Q: The target is endoribonuclease YbeY from Alphaproteobacteria: MILGELDITRGDEAWLACDELITAAVKAALETCDQDTNGRACELSILLSDNDQVQELNREYREKDKPTNVLSFPALECEAPGELVLEPGPLHLGDIILAHGVVEVEAREQKITMEDHLTHLILHGVLHLLGYDHIEDEEAEVMESLEIALLKDFGIANPYASEAE

The starting nanobody, numbered sequentially along its chain, is: QVQLQESGGGLVQAGGSLRLSCAASGTTSRISAGGWYRQAPGKERELVAGIAIFGRTIYADSVKGRFTISRDNAKNTVYLQMNSLKPEDTAVYYCAVTFYRGGGGFGRERYWGQGTQVTVSS

Computed backbone of the complex, before any changes:
Amino acid sequence: MILGELDITRGDEAWLACDELITAAVKAALETCDQDTNGRACELSILLSDNDQVQELNREYREKDKPTNVLSFPALECEAPGELVLEPGPLHLGDIILAHGVVEVEAREQKITMEDHLTHLILHGVLHLLGYDHIEDEEAEVMESLEIALLKDFGIANPYASEAE
Amino acid sequence: QVQLQESGGGLVQAGGSLRLSCAASGTTSRISAGGWYRQAPGKERELVAGIAIFGRTIYADSVKGRFTISRDNAKNTVYLQMNSLKPEDTAVYYCAVTFYRGGGGFGRERYWGQGTQVTVSS
Repeated sequence: MILGELDITRGDEAWLACDELITAAVKAALETCDQDTNGRACELSILLSDNDQVQELNREYREKDKPTNVLSFPALECEAPGELVLEPGPLHLGDIILAHGVVEVEAREQKITMEDHLTHLILHGVLHLLGYDHIEDEEAEVMESLEIALLKDFGIANPYASEAE
Repeated sequence: QVQLQESGGGLVQAGGSLRLSCAASGTTSRISAGGWYRQAPGKERELVAGIAIFGRTIYADSVKGRFTISRDNAKNTVYLQMNSLKPEDTAVYYCAVTFYRGGGGFGRERYWGQGTQVTVSS
């Protein structure tokens, strides 16, 4: 799959310069996922936000009143990329939102860089837009295997190593 | 069970306007992505307009500038304002929405309305 436009918006000033890293992670995830899009370039948006905004969305849409690291909201077209075509134009995948405070705490607790953790979470969020999931053990294994392979190309260690058994 | 109640269709003269609405009930989940599809006799179903969680909209080229999609999250409702209607807009219009599914992802399962007839006479 080929990246078209990527819209990155800051809702929290705590986010440092990361647009190139995010773009590289998005491209890598799309290039590995060989879904038929009829040659359409893919578009998505990423909101670099705070804990409060993510908590509100998590409450409203998942009935969980706490922040989480990343949420993904697929667009209608993303459900069946080859089935639905408005026009021969960009394929809209959806939206990803990240909570700076959660991401920062997790990186610190895992003793990894903010950049490596962000790279993982962007890959994770894009795979969710593409229909991968962590609900069932079989689905989790497929999604995690893709993430591990992609992270290796970025020189990032397997974040699931303690769970690989 | 989730139910989608569509309304606002009917017969209208060319150049007229209609407003479709699609309200979700039978769930506490809010609409994530919403949209309107249409199917004319003898044609494939096509996406007319879509609206994402943060309000970004997309439109078929044939309706750009004439149709406006919107949402009211408090009412769990999606609207399609159709202006400057043409006979070519005659079709059954279907609401489609997605909701939260478990596991941190949203929106693989689409829920469909029953369809509402829009007929534009010349």

A: All structures and binding effects here are computed rather than measured, and may be mistaken.

Q: The first trial mutates the binder's Ile53 to Phe, Phe54 to Leu, Ile58 to Arg and Gly102 to Lys. Is binding enhanced?

A: Yes, it is predicted to be enhanced. In CDR2, Phe53 keeps the target's Tyr61 and Phe73 and also reaches Leu57 and Ile97, while Leu54 lies against target Leu47, Asp95 and Ile97. Arg58 turns a simple contact with target Glu77 into a salt bridge. Lys102 in CDR3 finds no steady partner. No single mutation can take the credit; all four enter the template, the design that later trials build on.

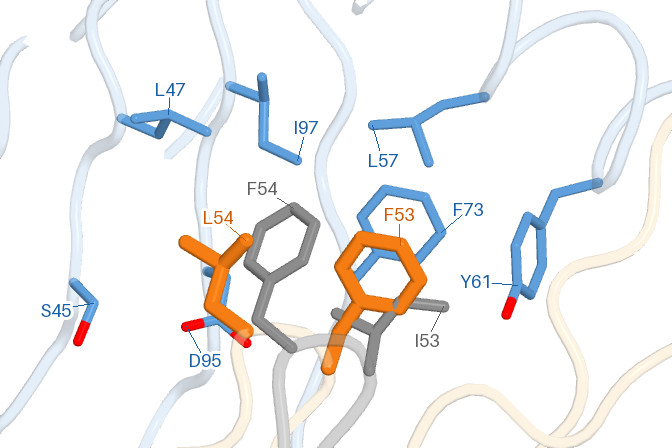
Ile53 to Phe and Phe54 to Leu, with old side chains gray, new ones orange, and target residues including Leu57, Tyr61 and Ile97 blue. Here and below, any dashes link polar atoms that lie close in one sampled model; a bond that most other predictions lack is treated as absent in the text.

Q: Would you keep Thr98 to Leu or drop it?

A: Keep it; predicted binding improves. This CDR3 position already touches target Leu76, and leucine extends to Glu79 too. A larger nonpolar side chain probably covers that patch better. Leu98 joins the template.

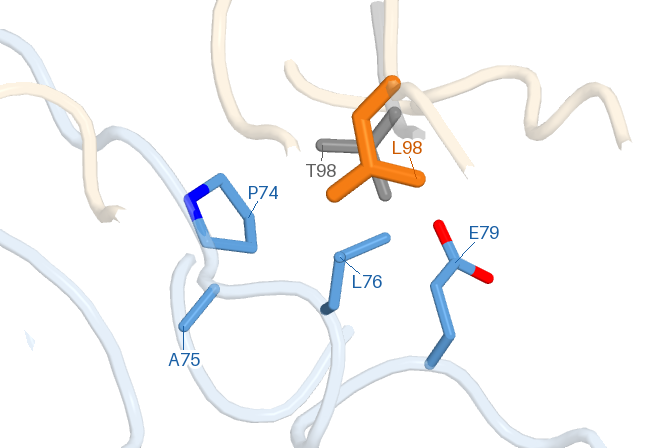
Thr98 to Leu beside target Leu76 and Glu79.

Q: Is the variant with Arg30 to Glu, Arg56 to Gln, Tyr100 to Leu and Gly107 to Phe predicted to be the better binder?

A: No, it is predicted comparable, with a shifted pose. Gln56 trades arginine's salt bridges to target Glu5, Asp7 and Glu43 for hydrogen bonds to Ser45 and His92. Leu100 keeps target Tyr61 and Phe73 but loses Arg62 and Ser72. Gains and losses may cancel, and the template stays.

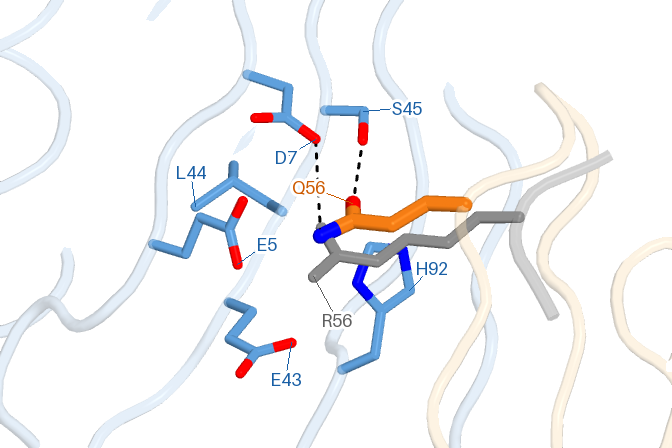
Arg56 to Gln among target Glu5, Asp7, Glu43, Ser45 and His92.

Q: Is Ile31 to Arg, Leu54 to Glu, Arg101 to Phe and Phe106 to Tyr an upgrade over the template?

A: No, it's a large predicted downgrade. The binder cannot be placed reliably, so there are no new contacts to read. Glu54 would bring a negative charge where leucine meets target Asp95, a plausible but unisolated cause.

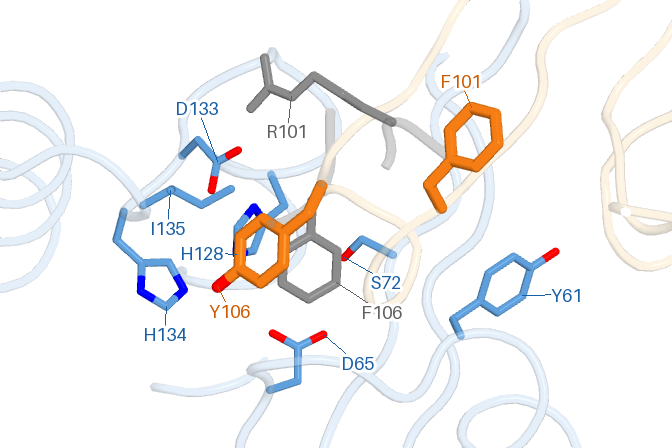
Phe106 to Tyr and Arg101 to Phe, with target Ser72, His128 and Asp133.

Q: Do Ile31 to Gly and Leu54 to His enhance binding?

A: No, modelled binding is essentially unaltered. Position 31 only grazes target Tyr61 either way. His54 loses target Leu47 but hydrogen-bonds to Asp95, and binder Arg30 gains a salt bridge to target Glu60, perhaps offsetting bridges lost by binder Arg56.

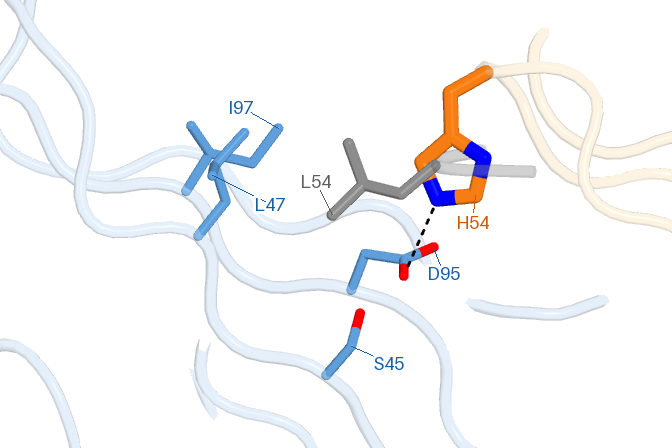
Leu54 to His near target Leu47 and Asp95.

Q: Would you keep Arg30 to Asn, Leu54 to Tyr, Leu98 to Lys and Arg110 to Met?

A: Drop them; predicted binding suffers badly. The contacts don't readily explain it: Tyr54 touches more of the target's nonpolar patch, and Lys98 forms a salt bridge with target Glu79, which Met110 releases. Placing lysine's charge against target Leu76 may cost more than the bridge returns.

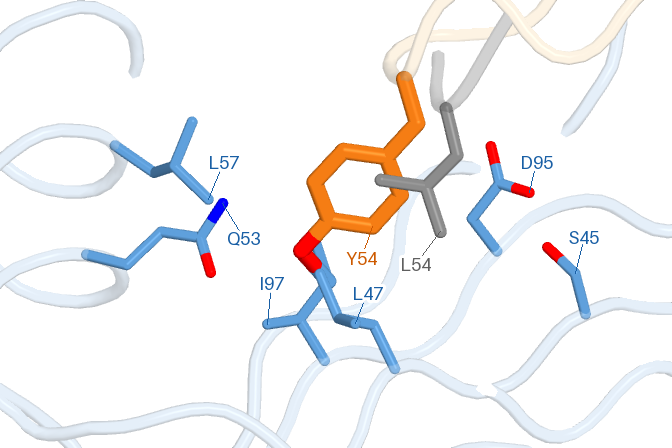
Leu54 to Tyr among target Leu47, Leu57, Asp95 and Ile97.

Q: Are Arg30 to Gly and Tyr100 to Pro predicted to make a better binder?

A: No, a comparable one. Gly30 in CDR1 all but lets go of target Tyr61. Pro100 holds that ring but gives up target Arg62, Ser72 and Phe73. Neither large side chain seems essential.

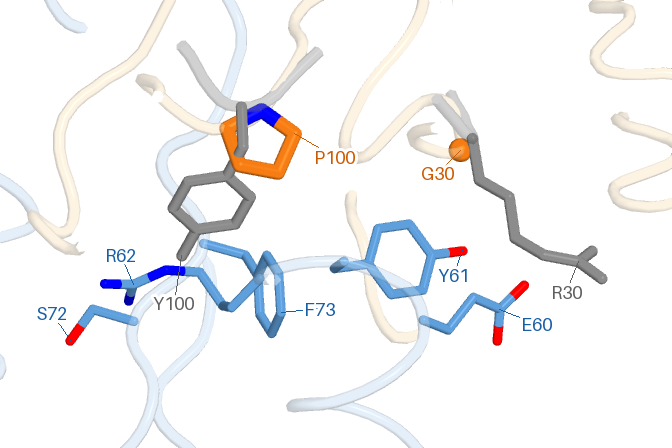
Tyr100 to Pro and Arg30 to Gly around target Tyr61, Arg62 and Phe73.

Q: Is Ala52 to Thr with Gly105 to Asp an upgrade?

A: No, the prediction is a sideways move. Both original residues only brush the target. Thr52 adds a hydrogen bond to target Asp95, and Asp105 pairs with target Arg62 and His134. Such polar bonds may only repay the cost of shedding water.

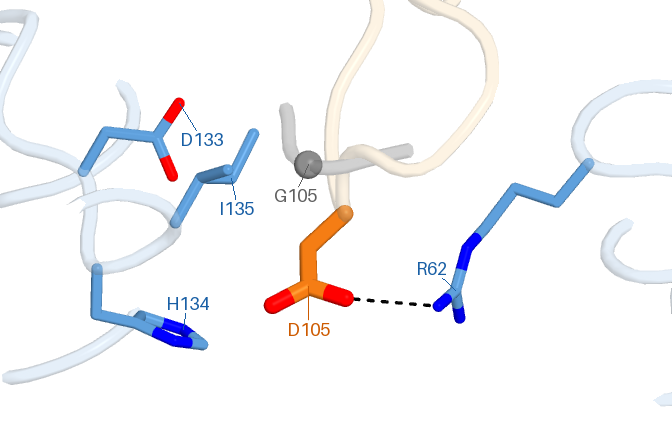
Gly105 to Asp near target Arg62 and His134.

Q: Is binding enhanced by Arg30 to Thr and Gly34 to Leu?

A: No, it is predicted to be diminished. Thr30 still rests on target Tyr61, and Leu34, like glycine, hardly reaches target Leu76. The contacts leave this decline unexplained.

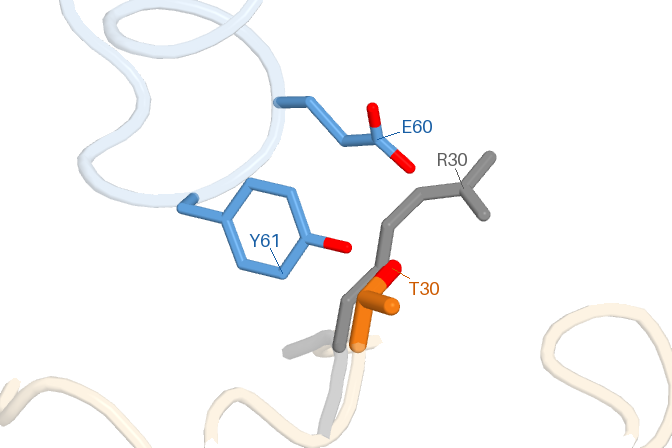
Arg30 to Thr beside target Glu60 and Tyr61.

Q: Keep or drop Ser32 to Thr, Ala33 to Asp, Arg58 to Lys and Phe106 to Trp?

A: Drop them; computed binding suffers greatly, and the pose moves. Lys58 lacks arginine's bridge to target Glu77, Thr32 loses target Phe73, and Trp106 leaves the site formed by target Arg62, Leu71, Ser72 and His128. Binder Phe53 also slips off target Leu57 and Ile97. Which mutation triggers this is unclear.

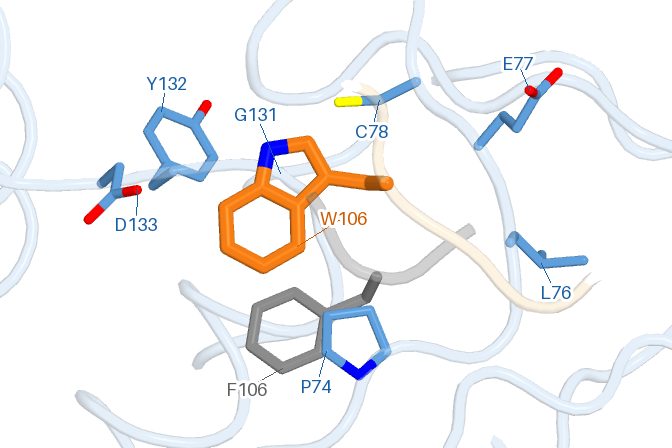
Phe106 to Trp, with the old binder laid onto the new pose, near target Pro74 and Asp133.

Q: Is the variant with Ala52 to Arg and Tyr100 to Pro the better binder?

A: Yes, it is predicted better. Where alanine scarcely reaches, Arg52 lies along target Leu44, Ala75 and Gly94, hydrogen-bonds to Ser45 and His92, and forms a salt bridge with Asp95. Pro100 again keeps only target Tyr61. Arginine's length and charge appear to suit this site, though it is not tested alone. Both mutations enter the template.

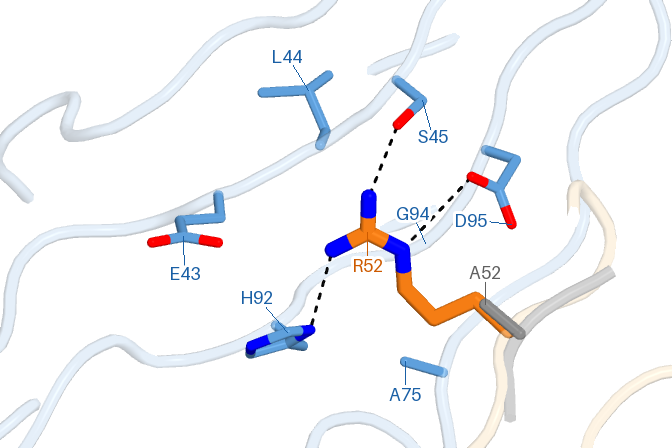
Ala52 to Arg among target Leu44, Ser45, His92 and Asp95.

Q: Is Lys102 to Gly an upgrade over this template?

A: No, it's a sideways move in the prediction. Lys102 now has a salt bridge to target Glu63, which glycine loses, so that bridge probably contributes little.

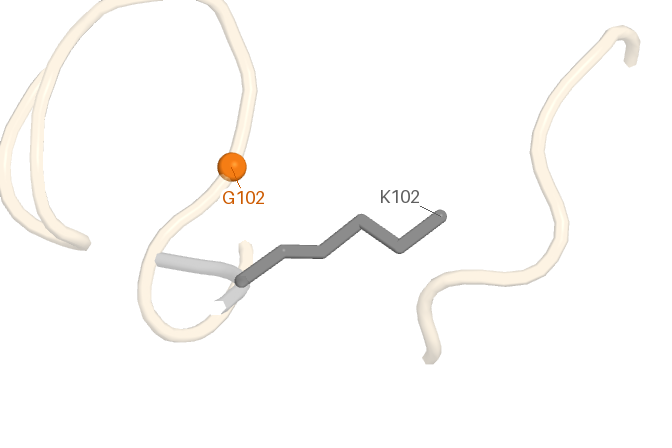
Lys102 to Gly, with the old binder laid onto the new pose and no target residue close enough to draw.

Q: Does Lys102 to Gly together with Phe106 to Tyr enhance binding?

A: No, expected binding is essentially unaltered. Tyr106 stays against target Arg62, Ser72 and His128, while losing Leu71 and a backbone bond to Asp133. Since Gly102 alone is neutral, the added hydroxyl appears tolerated.

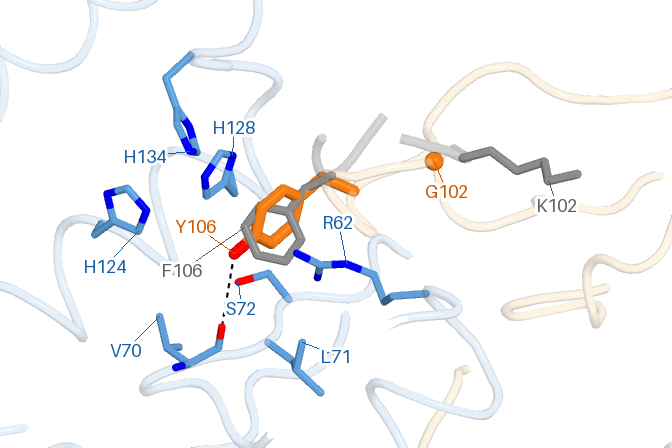
Phe106 to Tyr and Lys102 to Gly, with target Arg62, Ser72 and His128.

Q: Would you keep Phe53 to Ser, Leu54 to Glu, Arg58 to His and Arg101 to Tyr?

A: Drop them; predicted binding falls sharply as the pose shifts. Of phenylalanine's broad footprint, Ser53 retains only target Phe73. Glu54 sits near the like charge of target Asp95. His58 and Tyr101 lose salt bridges to target Glu77 and Asp133, respectively. Lost nonpolar contact and poorer charge matching probably both matter.

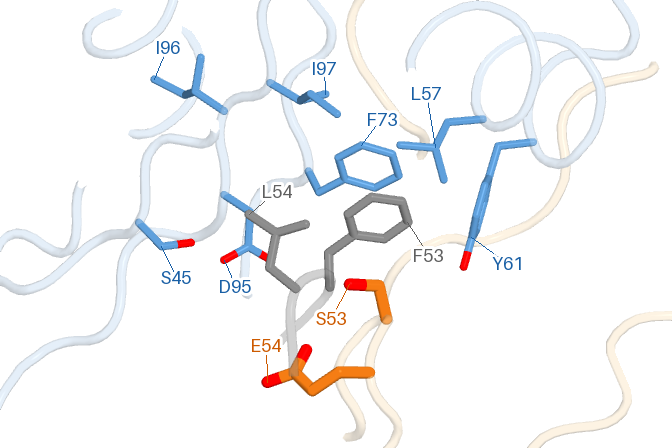
Phe53 to Ser and Leu54 to Glu near target Phe73, Asp95 and Ile97.

Q: Is Gly105 to Pro predicted to give the better binder?

A: No, it is predicted comparable. Unlike the loosely engaged glycine, Pro105 touches target Leu71 and bonds through its backbone to target Arg62 and Ser72. But binder Phe106 loses target Arg62 and Leu71, so contacts seem mainly redistributed.

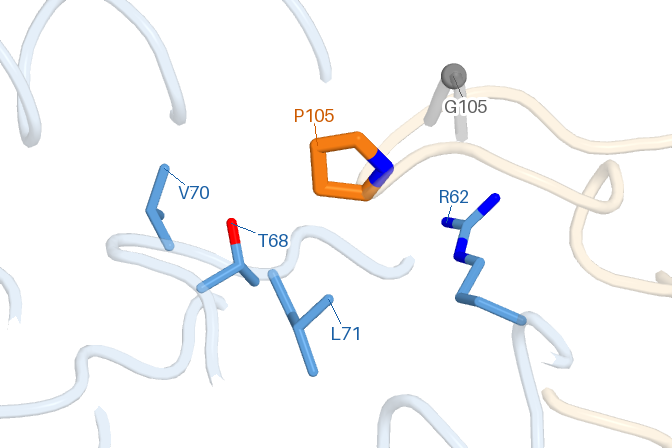
Gly105 to Pro, with the old binder laid onto the new pose, near target Arg62 and Leu71.

Q: Is Arg52 to Ser, Pro100 to Gly, Lys102 to Gly and Arg108 to Tyr an upgrade?

A: No, it's a steep predicted downgrade. Ser52 replaces arginine's whole network with a hydrogen bond to target Asp95. Gly100 only skims target Tyr61, and Tyr108 swaps a bond to the backbone of target Cys78 for one to Ser72. Losing Arg52 is a reasonable suspect, but it is not isolated.

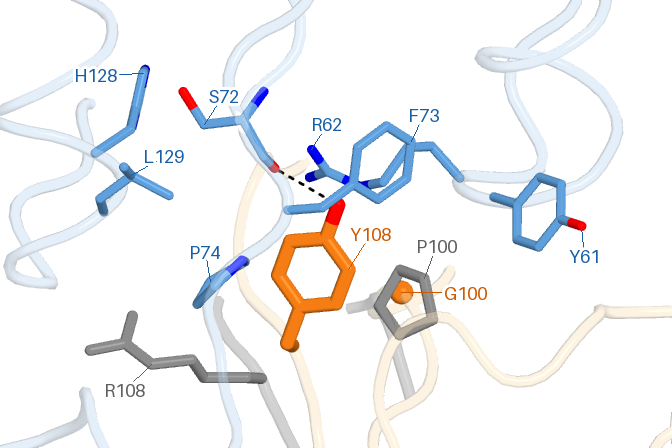
Arg108 to Tyr and Pro100 to Gly near target Tyr61, Ser72, Phe73 and Pro74.

Q: Is binding enhanced by Arg58 to Gln?

A: No, it is predicted to be essentially unaltered. Glutamine still lies against target His92 and replaces the salt bridge to Glu77 with a hydrogen bond, suggesting that charge is optional here.

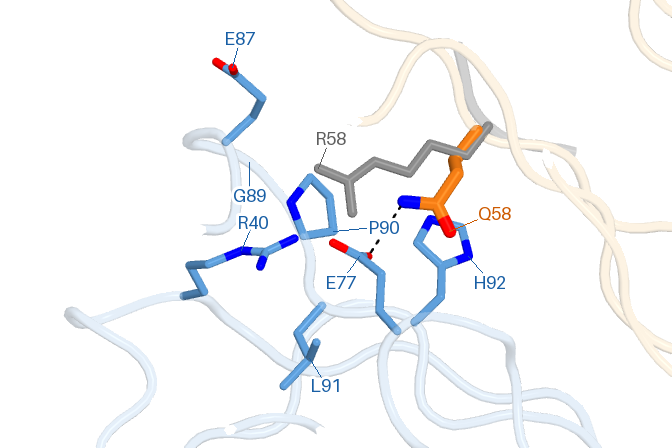
Arg58 to Gln beside target Glu77, Pro90 and His92.

Q: Would you keep or drop Leu54 to Gly and Gly107 to Asp?

A: Drop them; modelled binding suffers severely. Gly54 abandons target Leu47, Asp95 and Ile97, and binder Arg52 loses its hydrogen bonds to target Ser45 and His92. Asp107 loses glycine's backbone bond to target Asp133, possibly through charge repulsion. Either mutation could be responsible.

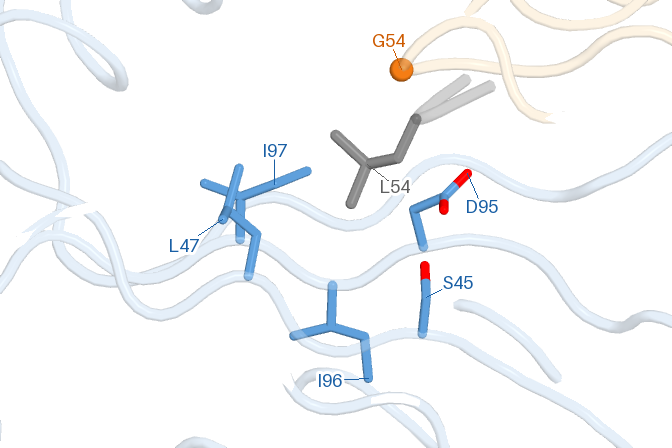
Leu54 to Gly near target Leu47, Asp95 and Ile97.

Q: Which design comes out best overall?

A: The template carrying Arg52, Phe53, Leu54, Arg58, Leu98, Pro100 and Lys102. It has a confidently modelled interface and is predicted to bind far better than the start: QVQLQESGGGLVQAGGSLRLSCAASGTTSRISAGGWYRQAPGKERELVAGIRFLGRTRYADSVKGRFTISRDNAKNTVYLQMNSLKPEDTAVYYCAVLFPRKGGGFGRERYWGQGTQVTVSS

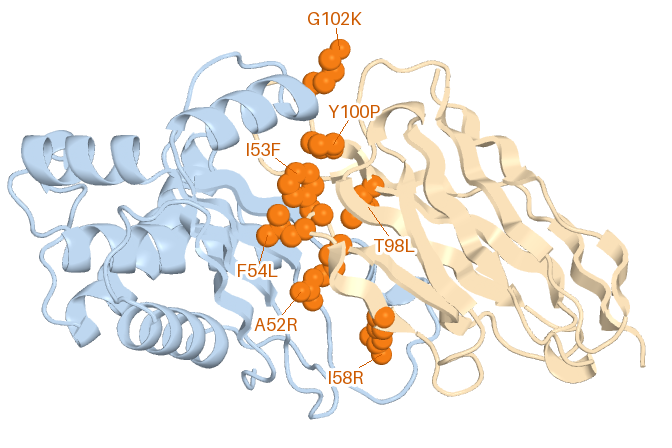
The final complex, with the target pale blue, the binder pale orange, and side chains that differ from the start as orange spheres.

Q: What does this target want from a binder?

A: The predictions favor a CDR2 built around target Asp95: a long, positive side chain at 52, an aromatic at 53 over target Leu57, Tyr61, Phe73 and Ile97, and leucine at 54, where histidine is also tolerated. At binder position 58, arginine or glutamine serves to engage target Glu77. In CDR3, they favor leucine at 98 against target Leu76, and phenylalanine or tyrosine at 106. Binder positions 100, 102 and 105 are more forgiving, and an extra salt bridge does not reliably help.

The predictions argue against glutamate or glycine at 54, serine at 52 or 53, lysine at 98, tryptophan at 106 and aspartate at 107. Each appears only alongside other mutations, so these are cautions rather than established causes.